# Substitutions at the interface between a nanobody and a Paenibacillus enzyme

Target sequence: MNQMGSAAIVTSYIYIPVSDANRSGAWYAKHLGFQWNPELGQNIELRTTTGVWMFMRTDYPLPSAEDTARRPVFGLQVSDIQALHQSLQEQGQQVSAITEDEGGSIFVLTDPDGNQIEIWGGWPNLR

Starting nanobody (VHH) sequence: QVQLVESGGGLVQPGRSLRLSCAASGYTDDILYEAWYRQAPGKQRELVASIYFDDRTNYADSVKGRFTISRDNGKNTVYLQMNSLKPEDTAVYYCNVDGTDYWGQGTQVTVSS

Predicted structure:
Amino acid sequence: MNQMGSAAIVTSYIYIPVSDANRSGAWYAKHLGFQWNPELGQNIELRTTTGVWMFMRTDYPLPSAEDTARRPVFGLQVSDIQALHQSLQEQGQQVSAITEDEGGSIFVLTDPDGNQIEIWGGWPNLR
Amino acid sequence: QVQLVESGGGLVQPGRSLRLSCAASGYTDDILYEAWYRQAPGKQRELVASIYFDDRTNYADSVKGRFTISRDNGKNTVYLQMNSLKPEDTAVYYCNVDGTDYWGQGTQVTVSS
């Protein structure tokens, strides 16, 4: 029988640097379906479609295009990676080519401020 | 090149109405939000109303119930209907669309008896 002797983690959240929370909030809501409510000037909070908190920070430095060690800020597993890639391309969004390996298919989506998001199709052969 | 042109301002008596228009040009089809700001002399520019790609709206407390933001379908024109105008609404009104840093000349609204 295991008893925890310390407080449990309740949840997690991520910060993203943005230049304008209204622009970025609307962008994430439109292109990725995130929940966002700019009412009452409280426009920095996003929730992913699965309920993960994201907080936009206008006081953090924006990603540099010259940072070759730059990594995705976060990742999203999606149900149809090919369809999302095509839709984002058709809407003129910045997406890499889809690559495939033993971990499945991925591509990188770049938001208006240069934040990179890994889009993942899920583990191969999971049903 | 993105250009924003505000119009519809004027001098009106308290309690009257004005409708402001903003024509945006040089935009692509992907407008994420449109907004009206105002700036009174000696004050900072403040958000008045916004409308987002999914038609949700937001208003400053000082204008709720009196002002309505709207746009035409699929057009690059946004409107601000201002009813029950008060002297405190006197300002230069500016529109903004989707992250542009450009601000036009604005349109003056003066509410005075």
């Amino acid at each position: 029988m295991n008893q925890m002797g310390s407080a449990a983690i309740v949840t997690s959240y991520i910060y993203i640097p943005v230049s304008d929370a209204n622009r970025s909030g609307a962008w994430y809501a439109k292109h990725l379906g995130f929940q966002w409510n700019p009412e009452l000037g409280q426009n920095i909070e996003l929730r992913t479609t699965t309920g993960v908190w994201m907080f936009m920070r206008t006081d953090y430095p924006l990603p540099s295009a010259e940072d070759t060690a730059r990594r995705p800020v976060f990742g999203l597993q999606v149900s149809d990676i090919q369809a999302l890639h095509q839709s984002l391309q058709e809407q003129g969004q910045q997406v890499s080519a889809i690559t495939e390996d033993e971990g499945g298919s991925i591509f990188v989506l770049t938001d208006p401020d240069g934040n990179q998001i890994e889009i993942w199709g899920g583990w191969p052969n999971l049903r | 090149q993105v250009q924003l042109v505000e119009s519809g301002g004027g001098l009106v008596q308290p309690g009257r109405s004005l409708r402001l228009s903003c024509a945006a040009s040089g935009y692509t089809d992907d407008i994420l939000y449109e907004a009206w700001y105002r700036q009174a002399p000696g004050k900072q520019r403040e958000l008045v109303a916004s409308i987002y790609f999914d038609d949700r709206t937001n208003y400053a407390d000082s204008v709720k119930g009196r002002f309505t933001i709207s746009r035409d379908n699929g057009k690059n024109t946004v409107y601000l209907q201002m009813n029950s105008l008060k002297p405190e609404d006197t300002a230069v009104y500016y529109c903004n669309v989707d992250g542009t840093d450009y601000w036009g000349q604005g349109t003056q609204v003066t509410v005075s008896s």

The target is a catechol 2,3-dioxygenase-like enzyme of the lactoylglutathione lyase family, from Paenibacillus. The site comprises a helical face running from Asn22 to His31 and nearby loop residues, including Asp20 and the stretch from Trp36 to Leu40. Nanobody residues are numbered sequentially along the chain. All structures and binding outcomes here are computational estimates, and none has been measured.

Each mutant is built on and compared with the template, meaning the best design so far, initially the starting nanobody.

## The CDR1 and CDR2 contacts

Once L32M+Y33W is introduced, the predicted interaction with the target weakens sharply. In the template's CDR1, Leu32 rests against target Arg23, Ala26, Trp27 and Lys30, while Tyr33 lies along target Asn22 and Arg23 and hydrogen-bonds to Asp20. The mutant cannot be placed reliably on the target. A more flexible methionine or a bulkier indole could disturb the fit to the helix, but their effects cannot be separated.

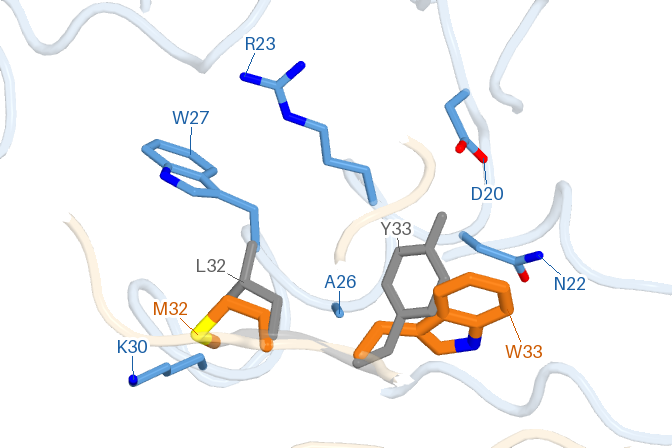
L32M+Y33W is overlaid on the template's pose near target Asp20, Arg23, Trp27 and Lys30, with old side chains gray, new ones orange and target residues blue. The close-ups each come from a single predicted structure, whose polar contacts are dashed; the discussion ignores those that don't recur across predictions.

With F53L installed, the nanobody is expected to be a far inferior binder. Phe53 in CDR2 covers target Ala26, Ala29 and Lys30, and with leucine no dependable complex emerges. Alanines leave a shallow surface on a helix, which a broad ring probably covers better than a smaller, branched side chain.

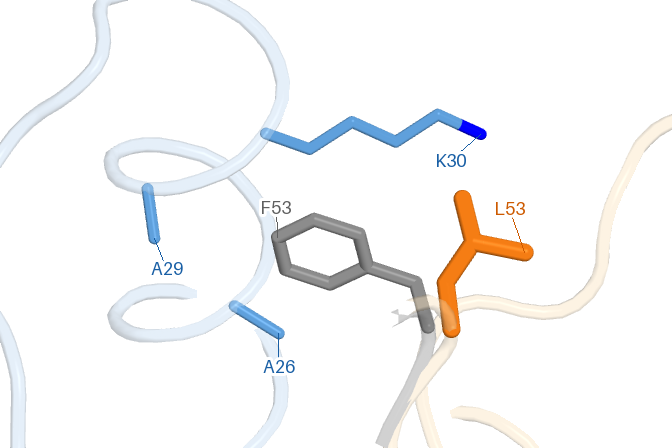
F53L is overlaid on the template's pose beside target Ala26, Ala29 and Lys30.

The computed result for Y52H is a major setback. Tyr52, also in CDR2, sits against target Trp36 and Pro38, whereas the mutant's binding mode is uncertain. Tryptophan and proline both stack well with aromatic rings, but the smaller, more polar imidazole may be a poor partner for this nonpolar patch.

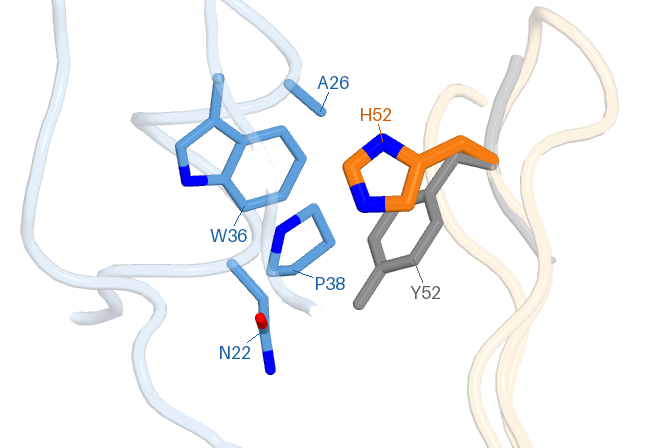
Y52H is overlaid on the template's pose beside target Trp36 and Pro38.

Once Y33H is introduced, the modelled interaction becomes much weaker, and no trustworthy pose is found. Histidine is shorter than tyrosine, so it may neither reach target Asp20 nor supply the same surface against Asn22 and Arg23.

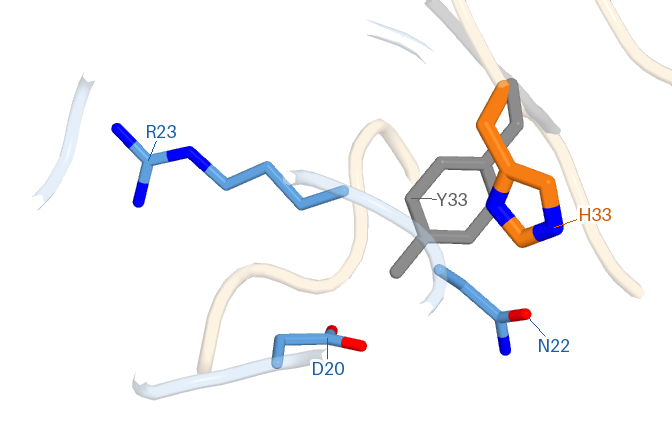
Y33H is overlaid on the template's pose beside target Asp20, Asn22 and Arg23.

## The helical face and the Trp36–Pro38 patch

With Y33F installed, the nanobody is predicted to be a superior binder. Removing the hydroxyl forfeits the hydrogen bond to target Asp20, but the ring stays against Asn22 and Arg23. Elsewhere, framework Leu47 of the nanobody gains contact with target Leu40, and its Arg56 with target Pro38. Together with the histidine result, this suggests that the six-membered ring matters more than the hydrogen bond. This mutant becomes the template.

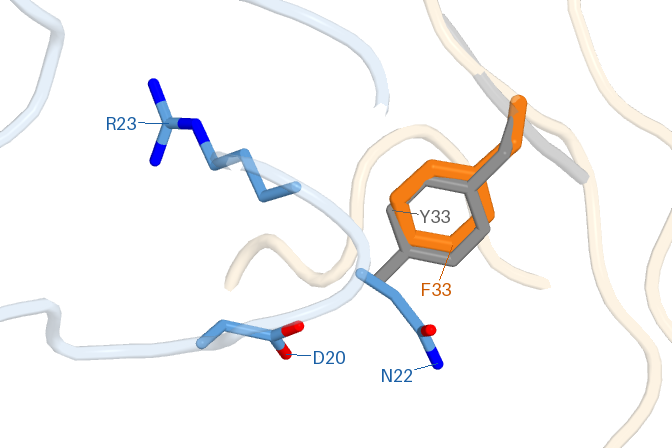
Y33F is shown with target Asp20, Asn22 and Arg23.

For L32Y, the prediction is a setback. Tyrosine retains leucine's contacts with target Ala26, Trp27 and Lys30 and adds hydrogen bonds to His31 and Gln93. It gives up target Arg23, which nanobody Asp98 now touches. The new polar bonds may not compensate for a poorer fit of the larger side chain along the helix. Leu32 stays.

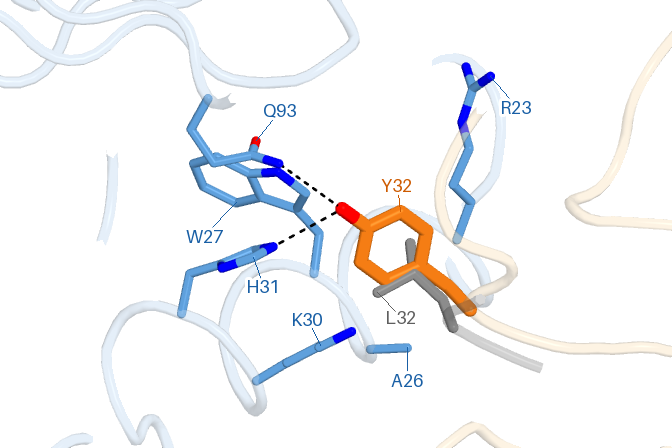
L32Y is shown with target Arg23, Trp27, Lys30, His31 and Gln93.

Once Y52T is introduced, the computed interaction weakens. Threonine still touches target Trp36 and Pro38, though it has less nonpolar surface to offer than a ring. Nanobody Arg56 gains contact with target Trp36, and Asp98 with target Arg23, but nanobody Leu32 and Phe33 both lose Arg23. A small residue at position 52 may therefore alter how CDR1 meets the helix.

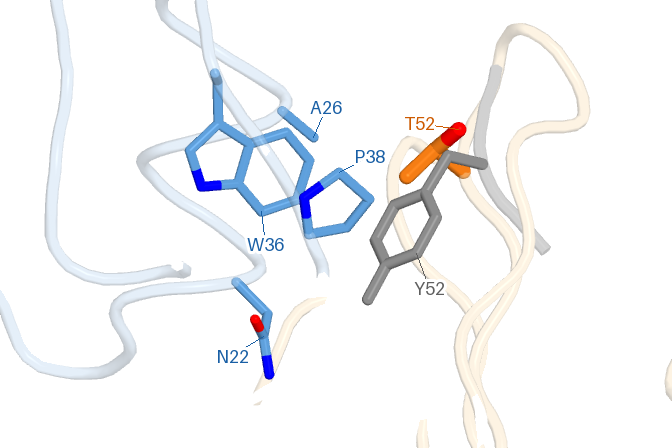
Y52T is shown with target Asn22, Ala26, Trp36 and Pro38.

With F33L+Y52L installed, the nanobody is modelled as a much poorer binder. The template's rings lie against target Asn22 and Arg23 (Phe33) and Trp36 and Pro38 (Tyr52), and the double mutant has no well-defined position on the target. Hydrophobicity alone seems insufficient at one or both sites, although the pair does not reveal which.

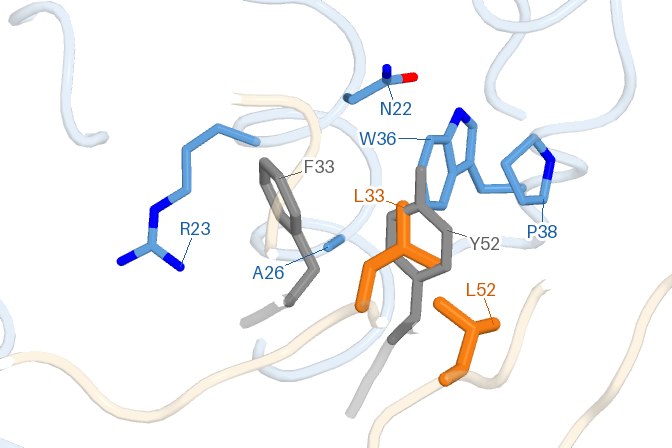
F33L+Y52L is shown with target Asn22, Arg23, Trp36 and Pro38.

## CDR2 and the surrounding contacts

The predicted result for N58V is an improvement. Asn58 in CDR2 hydrogen-bonds to the backbone of target Pro38 and touches Glu39, while valine makes nonpolar contact with both residues. Nanobody Tyr52 also gains target Ala26, although Leu47 loses target Leu40. A compact hydrophobic group plausibly suits the proline ring better than an amide, which must shed water to form its bond. The template now carries Y33F+N58V.

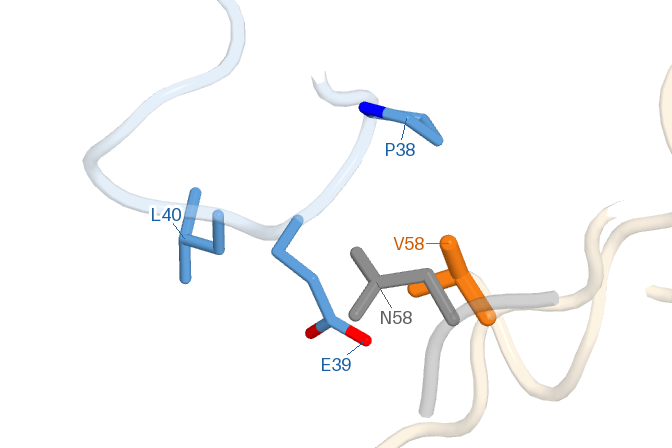
N58V is shown with target Pro38, Glu39 and Leu40.

Once F53E is introduced, the expected interaction weakens greatly, and the complex cannot be modelled with confidence. Glutamate could in principle pair with target Lys30, but it replaces the ring over Ala26 and Ala29 with a charge that is costly to bury. As with leucine, the loss of a flat covering surface is a likely cause.

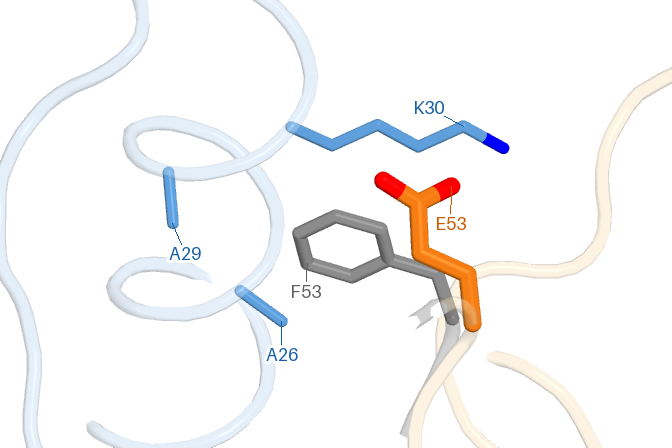
F53E is overlaid on the template's pose beside target Ala26, Ala29 and Lys30.

With R56T+G99H installed, the nanobody is predicted to be a far inferior binder, with no reliable placement. Arg56 in CDR2 hydrogen-bonds to the backbone of target Trp36 and leans on Pro38, while Gly99 in CDR3 only grazes target Arg23. Threonine may be too short to replace arginine, and histidine may crowd or stiffen CDR3. Either could be responsible.

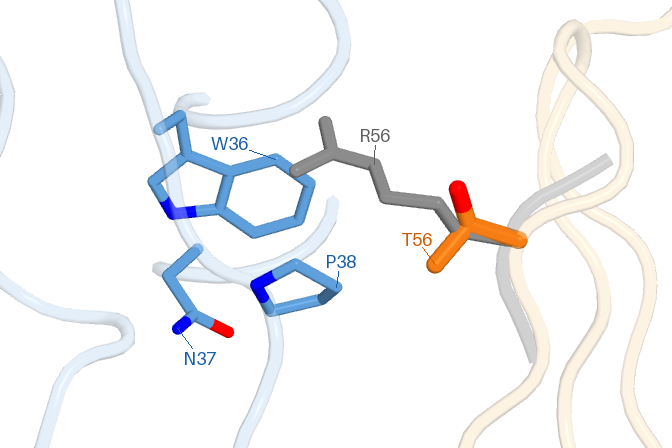
The R56T substitution of R56T+G99H is overlaid on the template's pose beside target Trp36, Asn37 and Pro38.

For F53Y, the computed change is essentially neutral. Tyrosine covers target Ala26, Ala29 and Lys30 as phenylalanine does, and adds a hydrogen bond to the Lys30 backbone. The shared ring appears to be what counts, since the extra bond brings no clear gain. The template keeps Phe53.

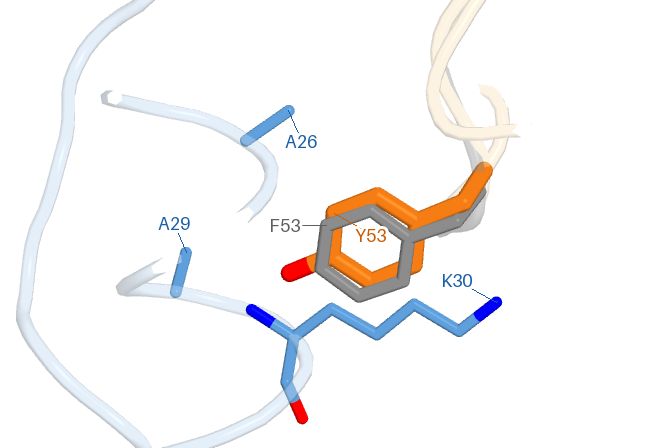
F53Y is shown with target Ala26, Ala29 and Lys30.

Once D30A+Y52H is introduced, the modelled interaction weakens severely and the pose becomes uncertain. Alanine cannot make the salt bridge to target Lys30 or the hydrogen bond to Gln93 that Asp30 contributes from CDR1. Histidine displaces the tyrosine lying against target Ala26, Trp36 and Pro38. Because Y52H alone is similarly damaging in the starting nanobody, this mutant does not establish how much Asp30 matters.

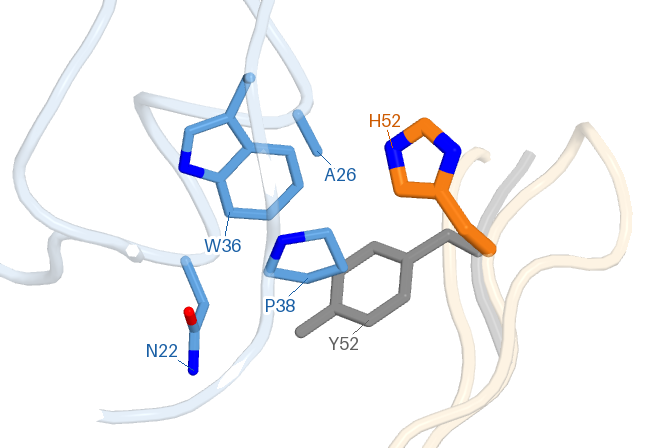
The Y52H substitution of D30A+Y52H is overlaid on the template's pose beside target Ala26, Trp36 and Pro38.

## The residues around Asn22 and Arg23

With L32T+F33I installed, the nanobody is expected to bind far less well. Of the target residues that Leu32 contacts, Thr32 keeps only Lys30, losing Arg23, Ala26 and Trp27. Ile33 retains target Asn22 but exchanges Arg23 for Ala26. These shorter, β-branched side chains seem to leave the helix poorly covered, though neither substitution is tested alone.

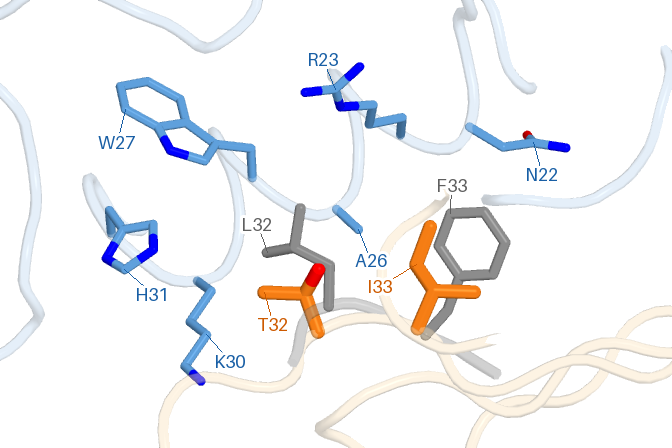
L32T+F33I is shown with target Asn22, Arg23, Ala26, Trp27 and Lys30.

The prediction for L32W is a large setback, with no credible bound arrangement. The indole is probably too bulky for the space that leucine fills among target Arg23, Ala26, Trp27 and Lys30. This agrees with the milder loss for tyrosine at the same position.

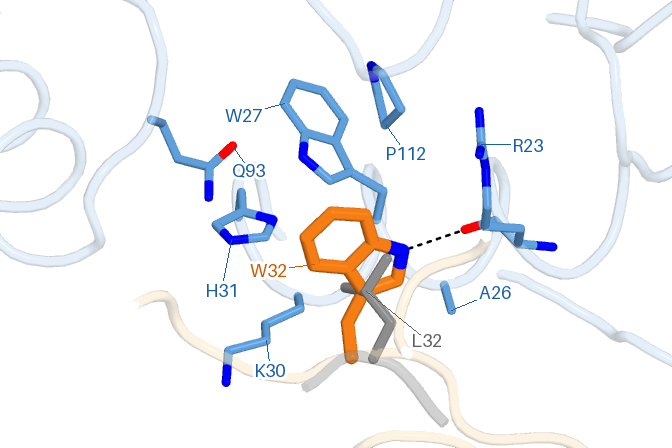
L32W is overlaid on the template's pose beside target Arg23, Ala26, Trp27 and Lys30.

Once F33Y+Y52F is introduced, the predicted interaction strengthens. The restored Tyr33 stays against target Asn22 and Arg23, and now both touches and hydrogen-bonds to Asp20. Phe52 keeps target Trp36 and Pro38 while exchanging Ala26 for Asn22. Phenylalanine at position 33 is preferred in the starting background, so the value of that hydroxyl may depend on the residues at 52 and 58. The contacts do not settle this, and neither substitution can take sole credit. Both are carried forward.

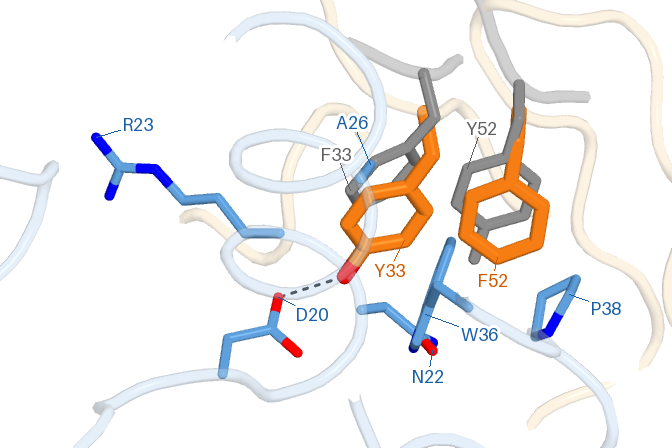
F33Y+Y52F is shown with target Asp20, Asn22, Arg23, Trp36 and Pro38.

## Requirements of the site

The best design overall differs from the starting nanobody by Y52F+N58V, since position 33 has returned to tyrosine. It is predicted to bind far better than the start, and its interface is modelled with confidence.

Final nanobody sequence: QVQLVESGGGLVQPGRSLRLSCAASGYTDDILYEAWYRQAPGKQRELVASIFFDDRTVYADSVKGRFTISRDNGKNTVYLQMNSLKPEDTAVYYCNVDGTDYWGQGTQVTVSS

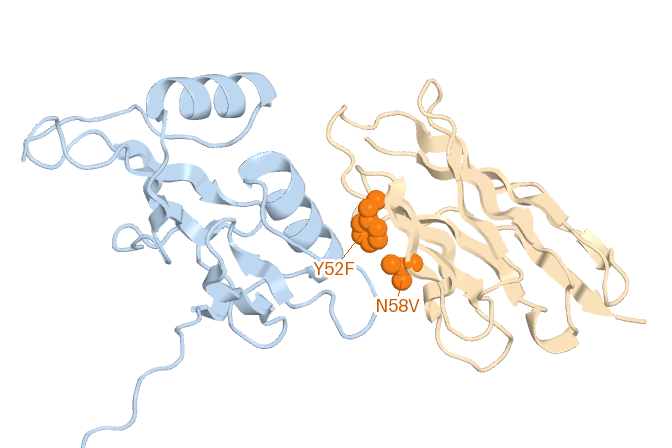
The final complex is shown with the target pale blue, the nanobody pale orange and the Y52F+N58V side chains as orange spheres.

The predictions favor six-membered aromatic rings at three nanobody positions: 33 against target Asn22 and Arg23, 52 against Trp36 and Pro38, and 53 over Ala26, Ala29 and Lys30. Phenylalanine and tyrosine are both accommodated at each, with the best design using Tyr33, Phe52 and Phe53. The predictions also favor leucine at 32, against target Arg23, Ala26 and Trp27, and valine at 58, against the loop from Pro38 to Leu40.

Nanobody Asp30, paired with target Lys30 and Gln93, and Arg56, bonded to the Trp36 backbone, are reasonable to keep, although neither is tested alone. Framework Leu47, which touches target Leu40 in the final model, is never varied.

The predictions argue against histidine at 33 or 52, threonine at 52, leucine or glutamate at 53, and large rings at 32. Across this site they tend to reward well-fitted nonpolar surface more than additional hydrogen bonds.